The target was a YdhG-like domain-containing protein from Bacteroidota.

Target sequence: MAKKAASKAAKTVKKSIQKPAKKTAKKVAAKTTKVSNKDINDTPKVNVFLKDLKHPLKPELEALRSIIMNANSKLSERIKWNAPSFFYKEDMAAFNMRSQTYILIVFIFYNGAMIDDNTGLLEGDYKDRRLAKFFSMEDVLAKKATLEKVVNQWVRLIEQ

Starting nanobody, numbered sequentially along the chain: QVQLQESGGGLVQPGGSLRLSCAASGLIDSIEVMGWFRQAPGKEREFVAMIRWKSSGADYADSVKGRFTISRDNGKNTVYLQMDSLKPEDTAVYYCAAIHLDPGKRYVPNFEISWGQGTQVTVSS

Folding the sequences together gives this model.
Amino acid sequence: MAKKAASKAAKTVKKSIQKPAKKTAKKVAAKTTKVSNKDINDTPKVNVFLKDLKHPLKPELEALRSIIMNANSKLSERIKWNAPSFFYKEDMAAFNMRSQTYILIVFIFYNGAMIDDNTGLLEGDYKDRRLAKFFSMEDVLAKKATLEKVVNQWVRLIEQ
Amino acid sequence: QVQLQESGGGLVQPGGSLRLSCAASGLIDSIEVMGWFRQAPGKEREFVAMIRWKSSGADYADSVKGRFTISRDNGKNTVYLQMDSLKPEDTAVYYCAAIHLDPGKRYVPNFEISWGQGTQVTVSS
Repeated sequence: MAKKAASKAAKTVKKSIQKPAKKTAKKVAAKTTKVSNKDINDTPKVNVFLKDLKHPLKPELEALRSIIMNANSKLSERIKWNAPSFFYKEDMAAFNMRSQTYILIVFIFYNGAMIDDNTGLLEGDYKDRRLAKFFSMEDVLAKKATLEKVVNQWVRLIEQ
Repeated sequence: QVQLQESGGGLVQPGGSLRLSCAASGLIDSIEVMGWFRQAPGKEREFVAMIRWKSSGADYADSVKGRFTISRDNGKNTVYLQMDSLKPEDTAVYYCAAIHLDPGKRYVPNFEISWGQGTQVTVSS
């Protein structure tokens, strides 16, 4: 009834208020973030994170990080989503290290943009993201050139 | 900054065996993976085997699984390739490779591959 609906609406309104407040806070935070140190390359924090990382495919992850950062000098890196992440004006990609048998990179796309790499490096059917998996150092080497192309195509999309 | 010296190639009959060695020197603490590639005349260089340097694990090309074994001796900074049941199709120059992360410019480690000069393996009747 009204009090139970107000209590449910307060929890749903907490979600809805948090969503509108989060959107409003995101607008303010995005403006603030654009002038803060968080919009600046944070390689030292990524180095500390990786030094402490325990993962069987850590060498592959570090190779992938190097490949990505060297593919385009406009990219910056930071820790976001509790993982090494890469950005240029917008978030480009982040590692997901949940699997112990492969390294996952999640690429993020904006405004309906997408990349179609005819090698199958990018997987998935999400509207705004794609997945790239790497199972070994040999797999990293085999996919390096395609990964570099994807990074540079992404930067071009953001600059449009 | 990593130097690699291969040895152990030669001429062998089909069904025979050879053992390749590759000793690493220089900035060896940066090595993460070592391995072997090969190049037959008129073909591109292809992967043969890799071994993790700081943990367990090895990977093989399908064409050599069950016949070739990669191993390491970290005390000698050396990787080995034991090649058994050799076939004429295994004839190639075999290259040692070291995959390493050197101290990078501006704090990002550099991903680098160092190559040996190659050793000839010939399998002929």

All structures and effects here were predicted, and none rests on a binding measurement.

## Round 1

L101A/R106T/Y107L was predicted to reduce affinity sharply relative to the parent, the best design so far. In the parent's CDR3, Leu101 lay against target Glu62, Arg106 grazed target Thr43, and Tyr107 made a backbone hydrogen bond to target Asn47. The variant had no reliable placement, and no single swap could be blamed.

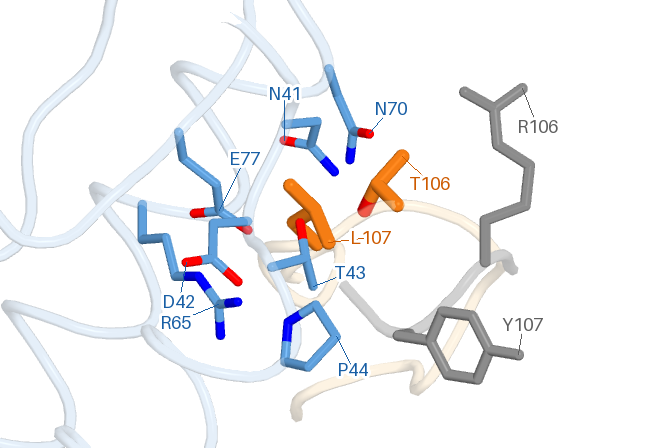
Y107L and R106T overlaid on the parent's pose near target Thr43 and Arg65, with old side chains gray, new ones orange and target residues blue. Dashes in these pictures mark polar contacts in a single prediction; the text goes by what most predictions agree on, which may be fewer bonds.

## Round 2

With N110P, modelled recognition was far poorer than in the parent. Binder Asn110 had only brushed target Ser66 and Asn70, yet the variant's position became uncertain. Proline may have restricted the CDR3 backbone unfavorably.

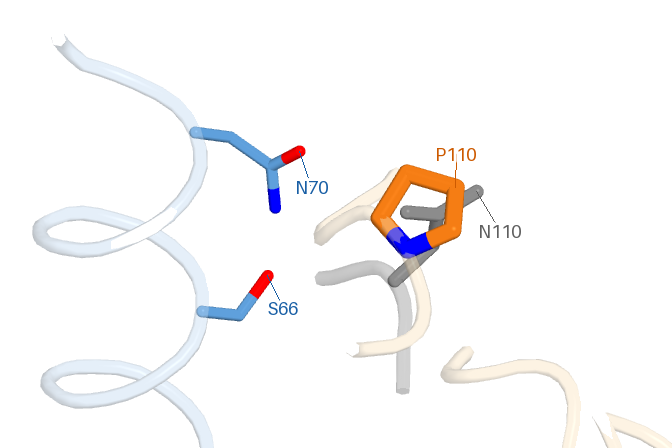
N110P beside target Ser66 and Asn70.

## Round 3

The computed grip of the R52Q variant loosened greatly, leaving no dependable pose. Arg52 in CDR2 had formed a salt bridge with target Glu60, and neutral glutamine probably could not replace that attraction.

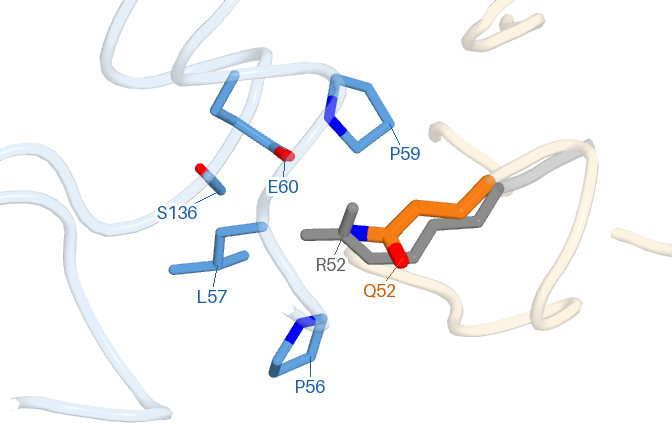
R52Q overlaid on the parent's pose near target Pro59 and Glu60.

## Round 4

L101Q/P109F/F111L was predicted to cut affinity heavily. Binder Leu101 had met target Glu62, while Pro109 and Phe111 made backbone hydrogen bonds to target Ser66. The Phe111 ring had also rested on target Ala63, Ile67, Leu141 and Lys144. No trustworthy complex emerged to show which swap mattered.

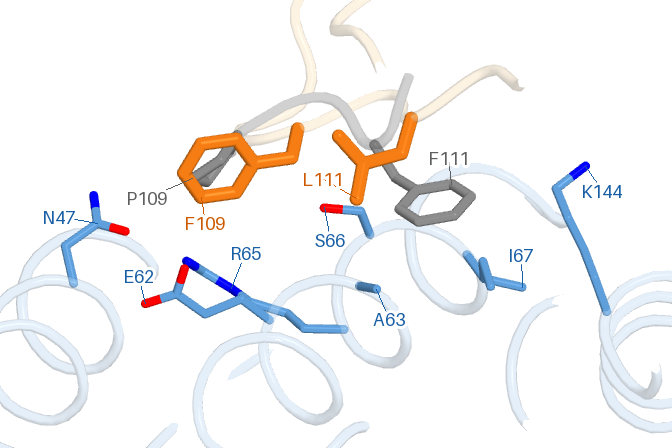
F111L and P109F near target Arg65, Ser66 and Ile67.

## Round 5

Predicted recognition by M50I/Y107H/F111Y fell far below the parent's, with no convincing placement. Met50 in CDR2 had contacted target Met137 and Glu138. The branched isoleucine, the histidine near target Asn47 or tyrosine's hydroxyl in a largely nonpolar patch could each have interfered.

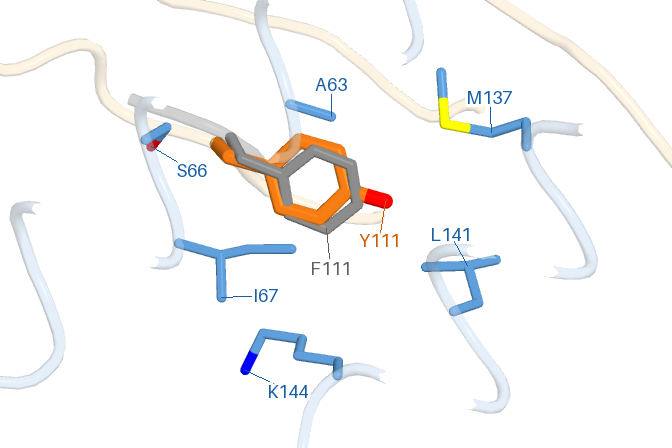
F111Y overlaid on the parent's pose near target Ala63, Ile67 and Leu141.

## Round 6

With F111L alone, the modelled grip tightened greatly, and this variant became the parent. Leucine kept the contacts with target Ala63 and Ile67 and the backbone bond to Ser66, but gave up Leu141 and Lys144. Binder Arg52 gained a hydrogen bond to the backbone of target Pro56. The smaller side chain may have let the nanobody seat better, which suggested that the accompanying swaps caused the loss in round 4.

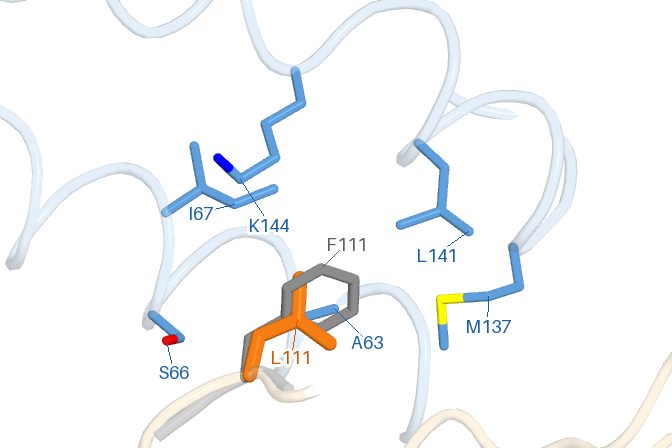
F111L among target Ala63, Ser66, Ile67 and Leu141.

## Round 7

P109L was predicted to leave affinity about the same, and the parent was kept. The bond to target Ser66 survived, as suited a backbone interaction. Binder Leu101 gained contact with target Ala63 while binder Val108 lost target Thr43, perhaps an even trade.

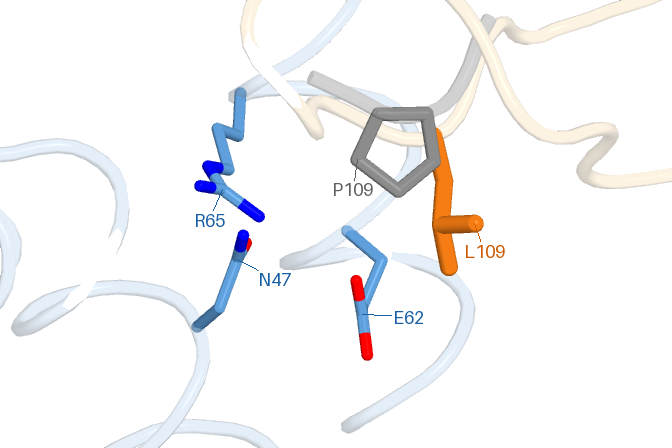
P109L near target Asn47, Glu62 and Arg65.

## Round 8

In I99V/Y107G/N110I, computed recognition improved, and all three CDR3 swaps were carried forward. Val99 still touched target Met137, and Gly107 kept the backbone bond to target Asn47, so tyrosine's ring appeared dispensable. Ile110 lost the hydrogen bond that the parent's Asn110 made to target Asn70, but binder Pro109 gained a backbone bond there. Binder Glu32 now sat near the like-charged target Glu62. No swap could be credited individually.

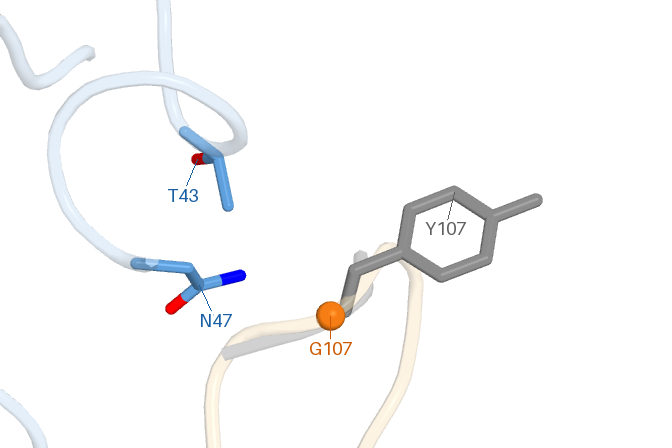
Y107G beside target Thr43 and Asn47.

## Round 9

The predicted grip of L101A loosened greatly. Leucine had leaned on target Glu62, whereas alanine, probably too short, made no lasting contact. Binder Met50 also lost target Glu138. New hydrogen bonds from binder Arg106 to the backbone of target Ser73 and Leu75 did not compensate.

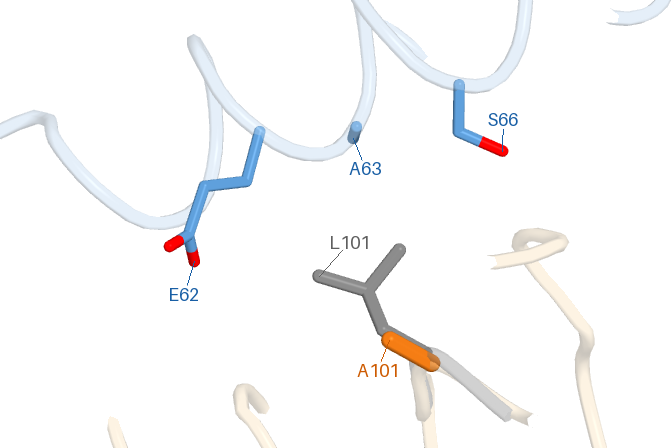
L101A near target Glu62, Ala63 and Ser66.

## Round 10

V99F was expected to reduce affinity steeply. Phenylalanine reached target Leu141 as well as Met137, and binder Arg106 bonded to the backbone of target Leu75, but binder Leu111 lost target Ile67. The bulky ring may have pushed CDR3 out of its better fit.

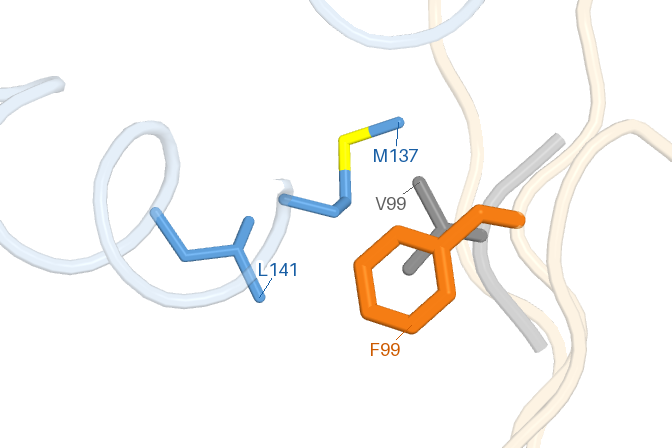
V99F beside target Met137 and Leu141.

## Round 11

With L101I, modelled recognition was poorer than in the parent. Isoleucine still contacted target Glu62, but the backbone bond from binder Pro109 to target Asn70 disappeared. Branching nearer the backbone may have shifted the loop, suggesting that leucine's shape mattered as well as its size.

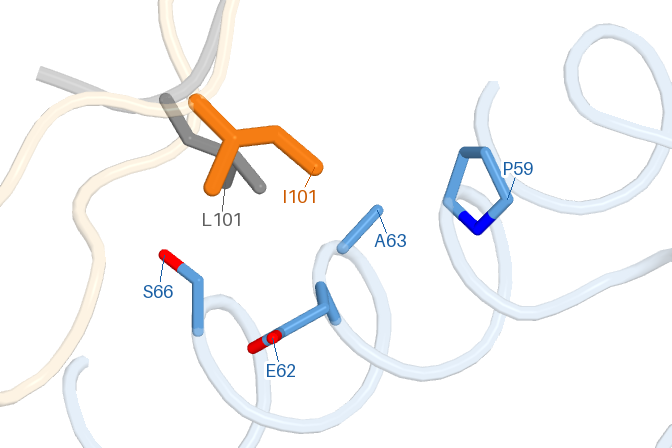
L101I near target Pro59, Glu62 and Ala63.

## Round 12

The computed grip of R106T/P109D/L111D was far looser, and its pose unreliable. Binder Pro109 had bonded to target Ser66 and Asn70, and Leu111 had covered target Ala63 and Ile67. A charge on that nonpolar surface was a plausible cause, though the swaps were not separated.

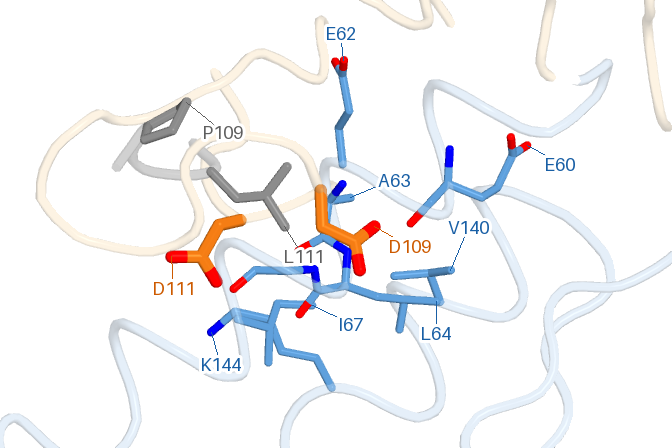
L111D and P109D overlaid on the parent's pose near target Glu62, Ala63 and Ile67.

## Round 13

R52A/G107L/P109G was predicted to lower affinity drastically, and the variant could not be placed with confidence. Alanine could not keep the salt bridge to target Glu60, echoing round 3. The other swaps altered residues whose backbones had held target Asn47, Ser66 and Asn70, and may have contributed.

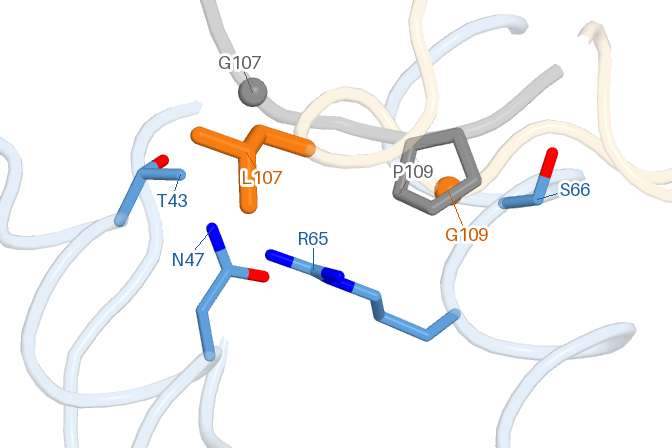
G107L and P109G overlaid on the parent's pose near target Asn47 and Ser66.

## Round 14

For D59Y/G107H/P109S, predicted recognition was much poorer. His107 and Ser109 retained the backbone bonds to target Asn47, Ser66 and Asn70. In CDR2, Asp59 had skimmed target Ser136, while tyrosine found no consistent partner. These small contact changes did not explain the drop.

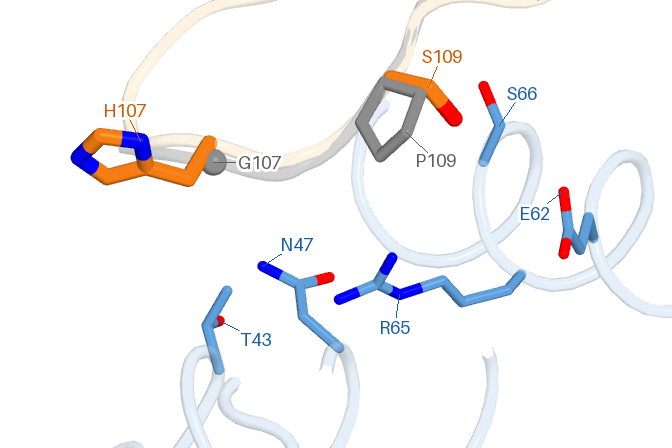
P109S and G107H near target Asn47, Arg65 and Ser66.

## Round 15

The modelled grip of E32R/P109T tightened, making it the new parent. In CDR1, Glu32 had touched target Pro59 and faced the like charge of Glu62, whereas arginine formed a salt bridge with Glu62. Thr109 kept the backbone bonds and added a side-chain hydrogen bond to target Ser66. Either swap could have helped.

Binder Arg52 also gained contact with target Pro59, though Met50 lost target Glu138, and Leu111 lost target Ala63 and its bond to Ser66.

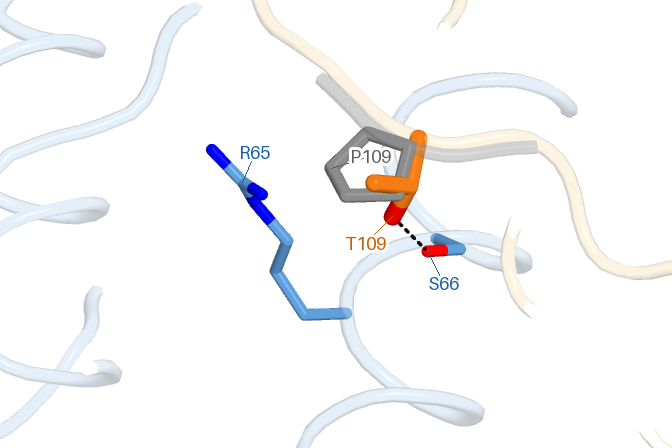
P109T beside target Arg65 and Ser66.

## Round 16

V33W/V108D/I110R was predicted to reduce affinity. Trp33 in CDR1 extended valine's contact with target Met137 to Pro59, Glu60 and Ala63, and Arg110 settled against target Asn70. However, Asp108 traded valine's contact with target Met69 for a position near the like-charged Glu77. Binder Val99 also lost target Met137, and Leu111 lost target Lys144 while regaining Ala63. Repulsion or crowding may have outweighed the added contacts.

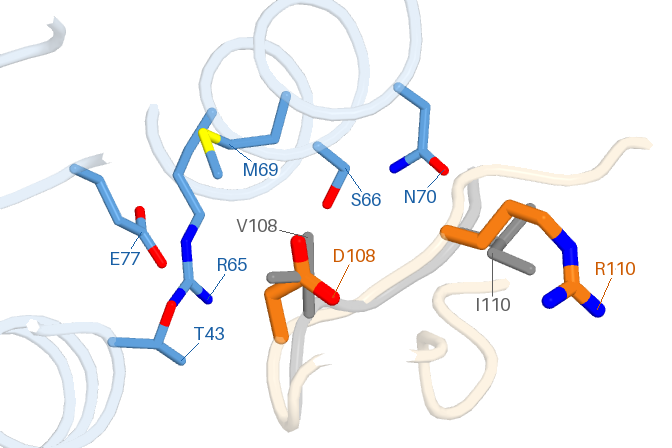
V108D and I110R near target Met69, Asn70 and Glu77.

## Final design

The best design came from round 15 and carried E32R/I99V/Y107G/P109T/N110I/F111L. Its interface was modelled confidently, and its predicted binding was far better than the starting nanobody's.

Final sequence: QVQLQESGGGLVQPGGSLRLSCAASGLIDSIRVMGWFRQAPGKEREFVAMIRWKSSGADYADSVKGRFTISRDNGKNTVYLQMDSLKPEDTAVYYCAAVHLDPGKRGVTILEISWGQGTQVTVSS

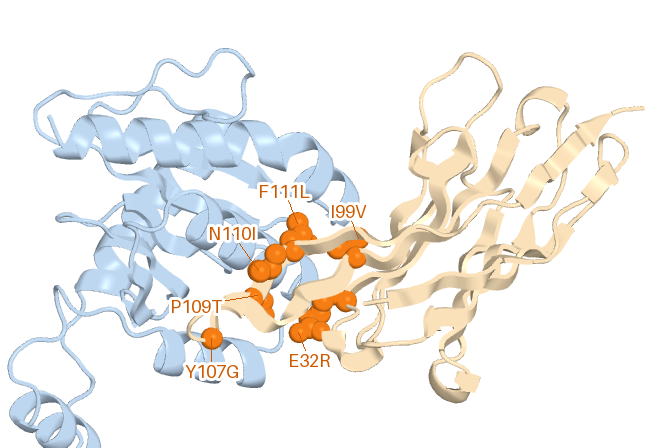
The final complex, with the target pale blue, the binder pale orange and side chains that differ from the start as orange spheres.

The predictions favored positive binder residues facing the target's acidic patch: Arg52 for Glu60 and, less certainly, Arg32 for Glu62. They also favored moderately sized nonpolar side chains, with Leu101 against target Glu62, Leu111 against target Ile67 and Lys144, and Val99 against target Met137. Binder Val33 and Met50 shared that methionine, while Phe47, Val108 and Ile113 met target Glu138, Met69 and Leu141, respectively.

Binder positions 107 and 109 held target Asn47, Ser66 and Asn70 through the backbone. Glycine and threonine served there in the best design, although neither was tested alone.

The predictions disfavored replacing binder Arg52, shortening Leu101 or changing its branching, and placing phenylalanine at 99 or 111 or proline at 110. Aspartate at 108, 109 or 111 also looked unfavorable, but appeared only alongside other swaps.